# A minibinder on the strand edge of a DUF4333 protein

The surface covered by this binder lay on a DUF4333 domain-containing protein from Mycobacteriaceae. It comprised the exposed edge of a strand, one face of a helix and the neighboring loops. All structures and binding outcomes described here were computed, with none measured in the laboratory.

Target sequence: MLAVEAVALLVGISMLRTSKTIELDINQAQRGVEQVLTDTVSGYGVTNISNVRCNGGVNPPVKKDGTFKCEATVDGRQRQITVVFVDDGGTYEVGGPTG

Starting binder, 92 residues: QQRRQRKLSRRQWRKIRRHLRALRRRLRRRRGGGATIHVAMQLNDDDDGDPLWVVISATRDDDDDEIEFRFTVYDNPGKGFSEVWRQPLSDD

Computed backbone of the complex, before any changes:
Amino acid sequence: MLAVEAVALLVGISMLRTSKTIELDINQAQRGVEQVLTDTVSGYGVTNISNVRCNGGVNPPVKKDGTFKCEATVDGRQRQITVVFVDDGGTYEVGGPTG
Amino acid sequence: QQRRQRKLSRRQWRKIRRHLRALRRRLRRRRGGGATIHVAMQLNDDDDGDPLWVVISATRDDDDDEIEFRFTVYDNPGKGFSEVWRQPLSDD
Repeated sequence: MLAVEAVALLVGISMLRTSKTIELDINQAQRGVEQVLTDTVSGYGVTNISNVRCNGGVNPPVKKDGTFKCEATVDGRQRQITVVFVDDGGTYEVGGPTG
Repeated sequence: QQRRQRKLSRRQWRKIRRHLRALRRRLRRRRGGGATIHVAMQLNDDDDGDPLWVVISATRDDDDDEIEFRFTVYDNPGKGFSEVWRQPLSDD
């Protein structure tokens, strides 16, 4: 029956996509985002940053063009940072603080 | 106090170079004057060792056909080392 084979294929594709999708450890990412924001050689060089919190503490899936937001206190003001995955391998671009 | 400079494996260096090529392509597509992209990535493929992270800035000068890459390798808990590389915007 072709319908049974189609269902098996769809299930297999779904399982393959699920097993290939990794999640970013959000606790490590919060440290990584802080490093991008503060590093004076390779980053934004922001001073007076604290309380970096990303994605509500929930691990996001690593998917190219996927986004999540971080919040941080910069110079006493709450700022928002947009983070965009640039590939499916866990590399992400960190935008500058806004808000 | 003796510090051991962290050495990257051949696989880790290939991963960095691959990502630098991808960043060069992204900067080529950006029209207008100079631009800078800031990214981070994890270098370790497994979770058994201390995490290694790389912070990379890639800057295109609006008057120059070169890209300046600055990257800093971090190990837990500290900053490892930094490098500055300059490459042409295109391979040609």

The binder's first strand paired with the backbone of target Tyr92 and Val94, while its helix reached target Asp87, Thr91 and Glu93. Its second and third strands covered the target's helix near Gln35 and the loop carrying Asp39 and Ser42. Each variant was made from the template, meaning the best design so far, initially this starting sequence.

## The binder's sheet and an adjoining loop

The first variant put lysine in place of His38 and serine in place of Thr72, and came out level with the template in the prediction. On the first strand, lysine kept histidine's packing against target Val36, Gly43 and Tyr44 but lost a hydrogen bond to the Ser42 backbone. On the third, serine traded packing against target Asp39 for a hydrogen bond. Level variants were not carried forward.

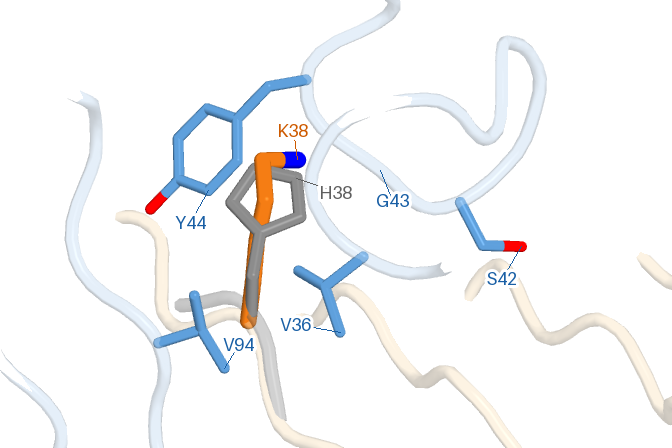
Lysine (new side chain, orange) in place of His38 (old side chain, gray), with target Val36, Ser42, Gly43, Tyr44 and Val94 in blue. These views use one predicted model apiece and draw its polar contacts as dashes; the text counts only contacts that most of the models share.

Leucine in place of Trp53 left the prediction about the same. The large second-strand ring had rested on target Gln28 and Tyr92, whereas leucine met Gly32 and Gln35, and binder Tyr74 gained a hydrogen bond to target Gln35. Gains and losses may have balanced.

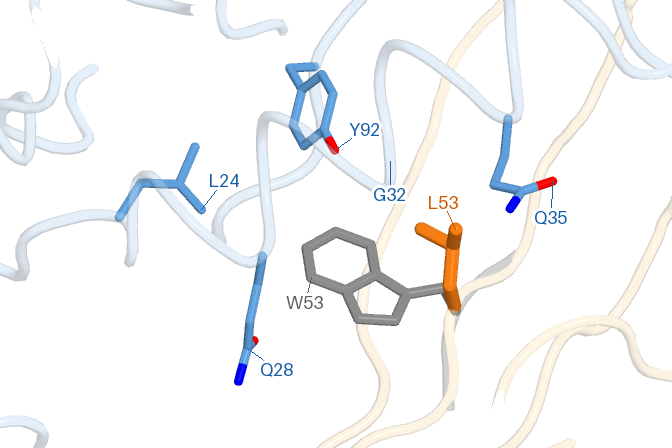
Leucine in place of Trp53, with target Gln28, Gly32, Gln35 and Tyr92.

With phenylalanine in place of Ile37 and aspartate in place of Met41, the design came out behind in the prediction. Both first-strand positions kept their target partners, Glu93 and Thr91 respectively, and aspartate added a hydrogen bond to Thr91, but binder Trp53 left target Gln28. Stripping water from a carboxylate may have cost more than that bond repaid, although neither substitution was tested alone.

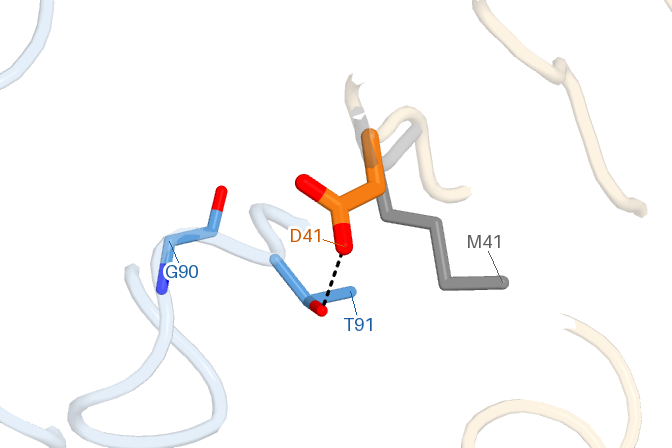
Aspartate in place of Met41, beside target Gly90 and Thr91.

Glutamine in place of His38, together with tyrosine in place of Val55, fell far behind. The original residues had both touched target Val36, with the second-strand valine also meeting target Gln35 and Ser42. No reliable bound arrangement emerged, so crowding by the bulkier tyrosine remained only a possibility.

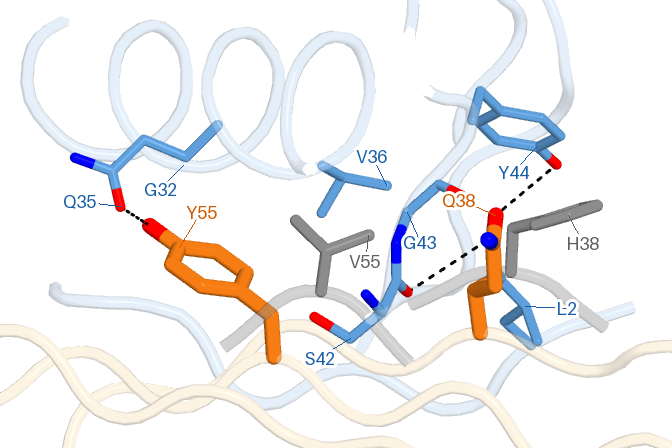
Glutamine in place of His38 and tyrosine in place of Val55, near target Gln35, Val36, Ser42 and Tyr44.

Tyrosine in place of Lys79 came out behind in the prediction. This loop lysine had formed a salt bridge with target Asp39, while the neutral ring found no lasting partner. Losing positive charge near that acid probably outweighed a new backbone hydrogen bond between binder Ser57 and target Ser42.

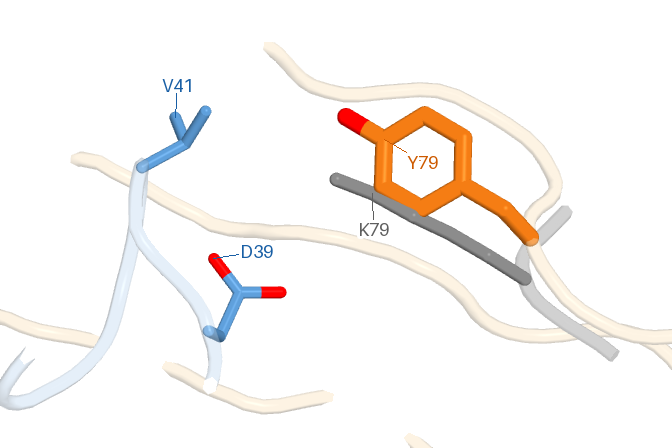
Tyrosine in place of Lys79, with target Asp39 and Val41.

Serine in place of Ala40 made no clear difference. Both small residues lay against target Tyr92 and hydrogen-bonded to its backbone. Strand pairing uses main-chain atoms, so it can survive a modest change of side chain.

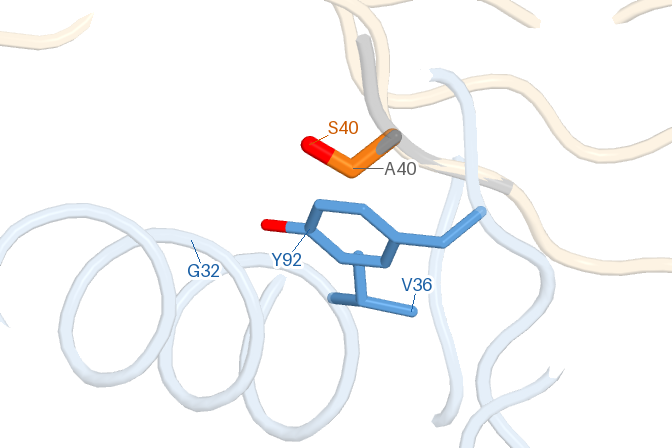
Serine in place of Ala40, near target Gly32, Val36 and Tyr92.

## The binder's helix, N-terminus and pairing strand

A variant with leucine in place of Ala22 and glutamate in place of binder Asp65 came out ahead in the prediction and became the template. Alanine, on the helix, had made no stable contact, but the longer leucine reached target Val86. Loop position 65 engaged the target neither before nor after. The added hydrophobic contact was the likelier explanation, though the two substitutions were never separated.

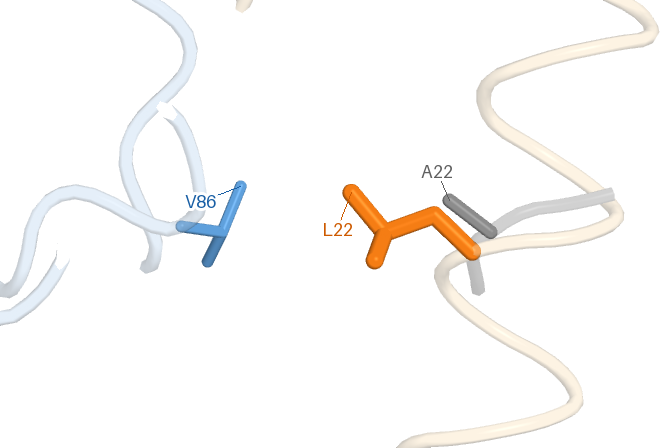
Leucine in place of Ala22, with target Val86.

Glutamine in place of Arg4 tied with this new template. Neither residue held onto the target from the N-terminal loop, and a hydrogen bond appearing between binder Thr72 and target Asp39 brought no evident benefit.

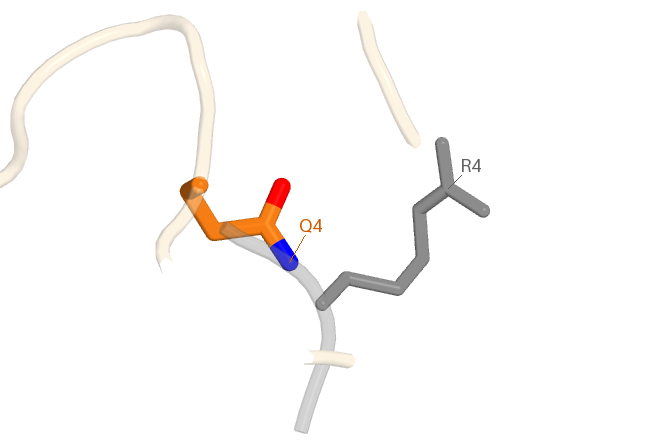
Glutamine in place of Arg4, with the old binder overlaid on the new pose and no target residue close enough to draw.

Putting glutamate in place of Val39 and phenylalanine in place of Tyr74 left the design behind in the prediction. Glutamate kept valine's packing along target Thr91, Tyr92 and Glu93, but brought its negative charge close to that of Glu93. Phenylalanine lacked the hydroxyl that had bonded to target Asp39. The binder's helix also lost its His19 hydrogen bonds and Leu22 packing. Either substitution could have contributed.

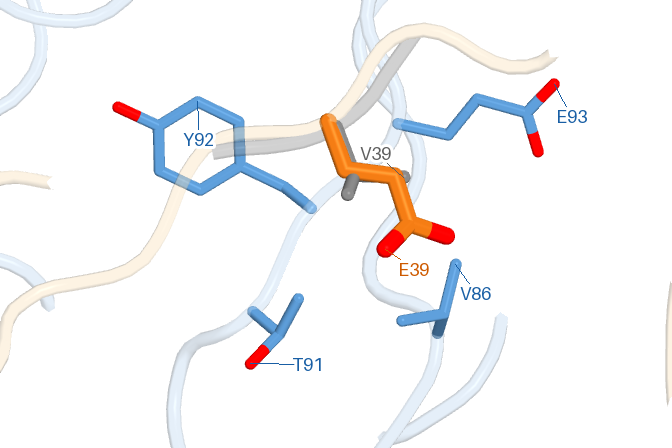
Glutamate in place of Val39, among target Val86, Thr91, Tyr92 and Glu93.

The prediction held steady with leucine in place of Gln5. This N-terminal position had no persistent target contact in either form. Elsewhere, binder Thr72 and Tyr74 gained hydrogen bonds to target Asp39 and Gln35, showing that extra modelled bonds need not mean a better design.

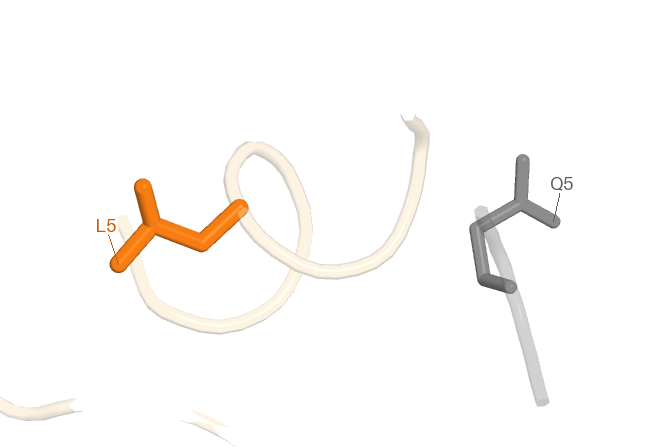
Leucine in place of Gln5, with the old binder laid over the new pose and no target residue within drawing range.

Valine in place of Ala40 came out even. The branched side chain preserved the pairing with target Tyr92 and also reached Gly32. Binder Val55 gained a hydrogen bond to target Ser42, but binder Arg70 and Phe71 lost theirs, as did His19 to target Asp87, perhaps cancelling the gain.

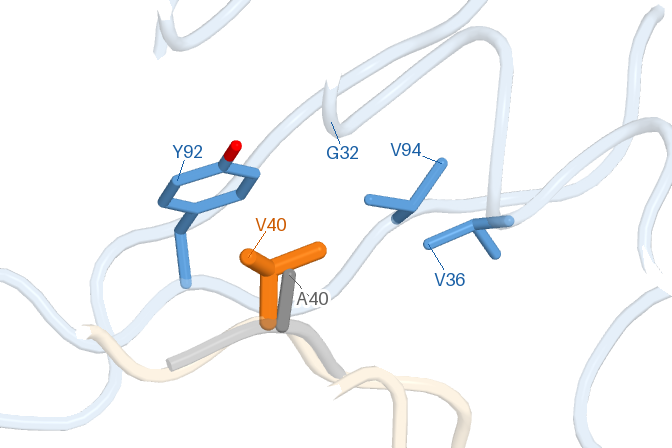
Valine in place of Ala40, with target Gly32, Val36, Tyr92 and Val94.

Tryptophan in place of His38, combined with threonine in place of Ile56, finished level in the prediction. Tryptophan reproduced histidine's contacts with target Val36, Gly43, Tyr44 and Val94, suggesting room for a larger ring. Position 56 only grazed target Ser42 either way. On the binder's helix, His19 lost its contacts while Leu22 gained one with target Asp87.

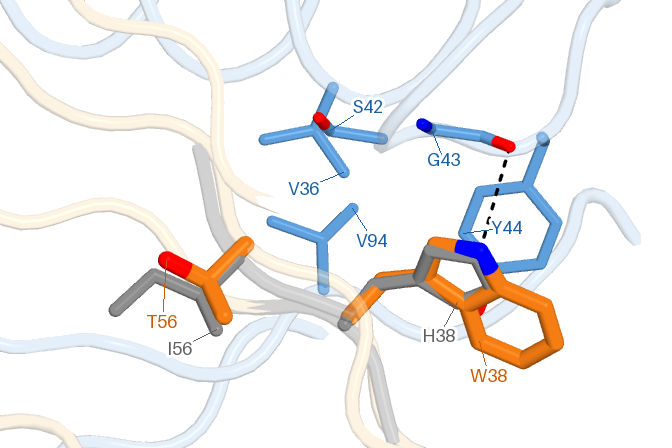
Tryptophan in place of His38 and threonine in place of Ile56, near target Val36, Ser42, Gly43 and Tyr44.

## The binder's loops and the target's acidic sites

Asparagine in place of Asp46 moved the design neither ahead nor behind. This loop position had no regular target partner, with or without its charge. Binder Trp53 meanwhile shifted from target Gln28 to Gln35.

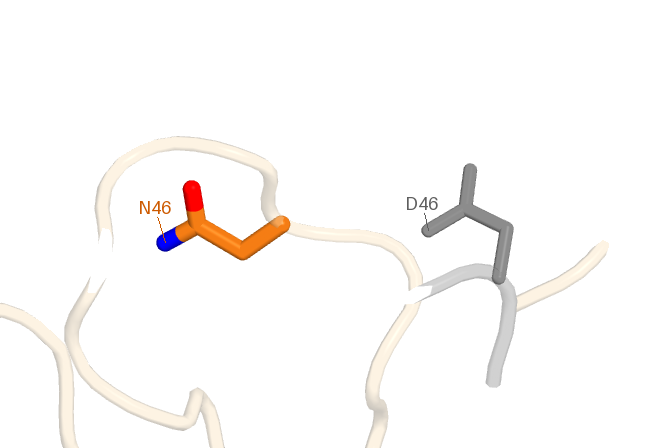
Asparagine in place of Asp46, with the old binder superimposed on the new pose and no target residue near enough to show.

With valine in place of Ser57 and phenylalanine in place of Lys79, the variant came out behind. Valine touched target Ser42 from the second strand, as serine had. Lysine only brushed target Asp39 and Val41 in this template, and phenylalanine held neither. These contacts explained little, though both variants that removed this positive charge fell behind.

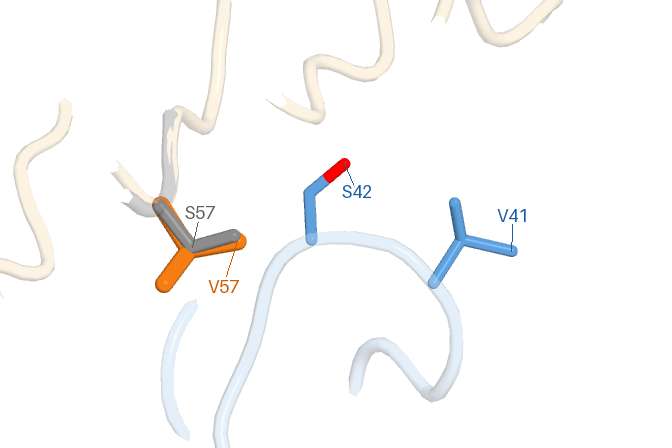
Valine in place of Ser57, beside target Val41 and Ser42.

Leucine in place of His38 and phenylalanine in place of Val39 put the design far behind in the prediction. The original pair had sat at the heart of the strand pairing, and the variant could not be placed on the target with confidence. The new shapes may have disrupted that pairing, but there were no dependable contacts to show how.

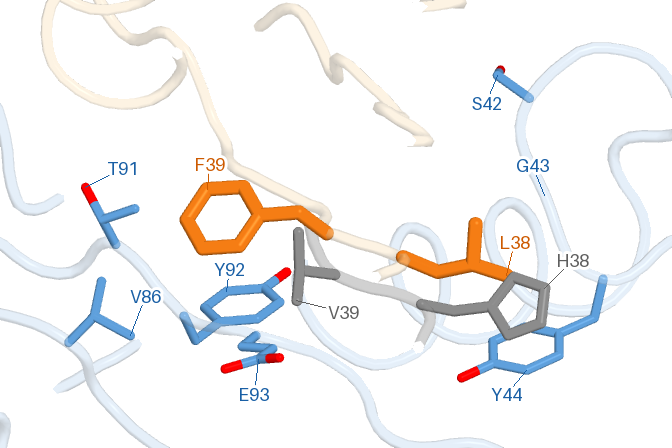
Leucine in place of His38 and phenylalanine in place of Val39, with target Gly43, Tyr44, Thr91, Tyr92 and Glu93.

A variant carrying aspartate in place of Arg26 and asparagine in place of Ser82 came out far behind. From the helix, arginine had lain against target Val86 and formed a salt bridge with Glu93, whereas the fourth-strand serine had merely skimmed target Val41. Neither replacement kept a contact, and binder Leu22 lost target Val86, although binder Phe81 gained packing on the target's helix. Charge reversal near an acid was the more plausible cause.

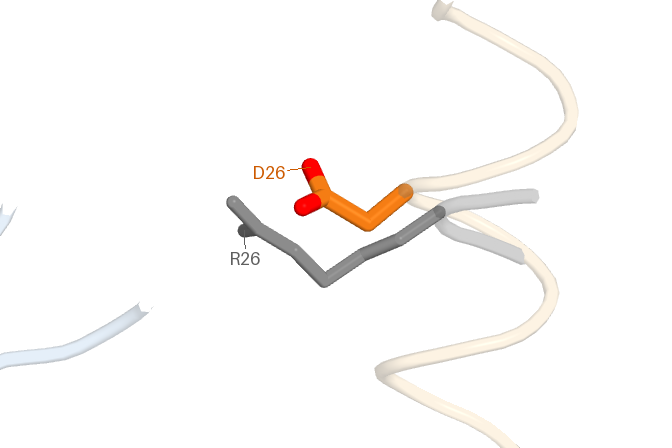
Aspartate in place of Arg26, with the old binder overlaid on the new pose and no target residue close enough to appear.

## The face of the target's helix

Serine in place of Tyr74 came out behind in the prediction. From the third strand, tyrosine had laid its ring against target Gln35 and extended its hydroxyl to Asp39. Serine offered only a hydrogen bond to Gln35. Although binder Thr72 picked up a bond to target Asp39, the ring's surface and reach apparently mattered.

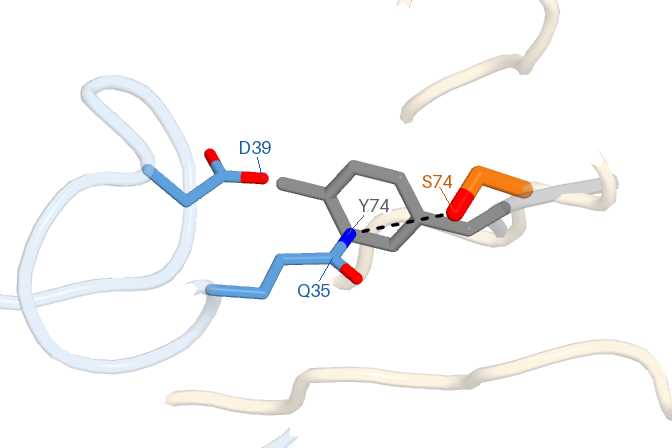
Serine in place of Tyr74, with target Gln35 and Asp39.

Phenylalanine in place of Leu22, along with glutamine in place of Val55, trailed the template. Phenylalanine still met target Val86, but binder Arg26 no longer did. Glutamine added hydrogen bonds to target Gln35, Asp39 and Ser42, yet valine's packing on Ser42 disappeared, as did the backbone bonds to it from binder Arg70 and Phe71. Either larger side chain may have displaced useful neighbors.

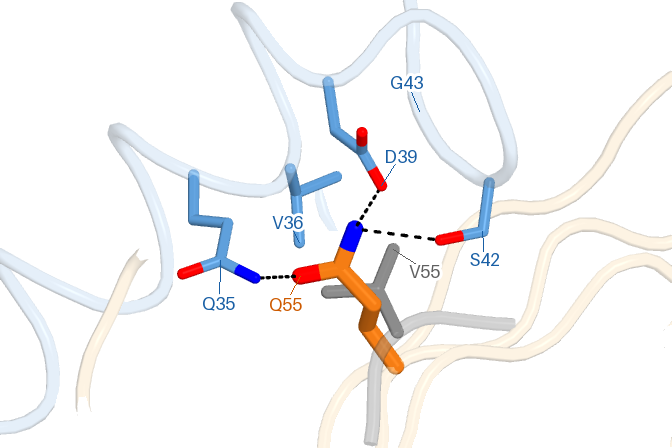
Glutamine in place of Val55, among target Gln35, Val36, Asp39 and Ser42.

Leucine in place of Trp53, now tried on the template carrying Leu22 and Glu65, came out ahead in the prediction and was kept. Leucine again settled against target Gly32 and Gln35; glycine's lack of a side chain lets a neighbor approach a helix closely. Binder Gln42, Thr72 and Tyr74 gained hydrogen bonds to target Gln28, Asp39 and Gln35, respectively. Here tryptophan had touched only target Gln28, so there was no Tyr92 contact to give up, which might explain why the same substitution had merely tied before.

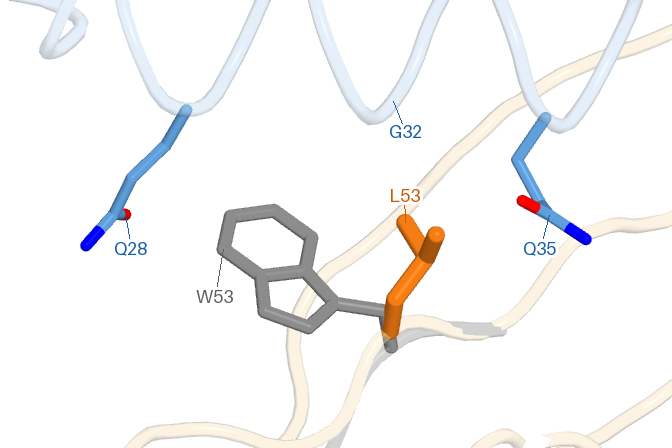
Leucine in place of Trp53, with target Gln28, Gly32 and Gln35.

## The whole interface

That variant was the best overall and came out ahead of the start in the prediction. It carried leucine in place of Ala22, leucine in place of Trp53 and glutamate in place of Asp65, and its interface was modelled with confidence.

Final sequence: QQRRQRKLSRRQWRKIRRHLRLLRRRLRRRRGGGATIHVAMQLNDDDDGDPLLVVISATRDDDDEEIEFRFTVYDNPGKGFSEVWRQPLSDD

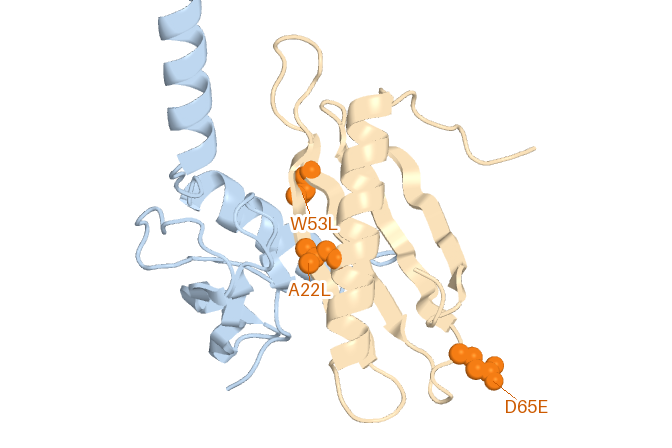
The whole final complex, with the target pale blue, the binder pale orange and side chains differing from the start as orange spheres.

The predictions favored a binder strand paired with target Tyr92 and Val94 through binder positions 38 and 40. Histidine, lysine and tryptophan were all accommodated at 38, as were alanine, serine and valine at 40, with valine the safest choice between them. On the helix side, the favored design used His19 to bond with target Asp87 and Thr91, hydrophobic Leu22 to cover target Val86, and positive Arg26 and Arg30 to meet target Glu93.

Across the target's helix and adjoining loop, the predictions favored aliphatic side chains at binder positions 53 and 55, with leucine's advantage at 53 depending on the template. They also favored a small hydroxyl-bearing residue at 72, tyrosine at 74 and lysine at 79, all near target Asp39.

The predictions argued against shrinking binder Tyr74 to serine or making position 79 aromatic. Less certainly, because the evidence came from paired substitutions, they disfavored acids at binder positions 26, 39 and 41, larger polar residues at 55, and changing His38 together with Val39 or Val55.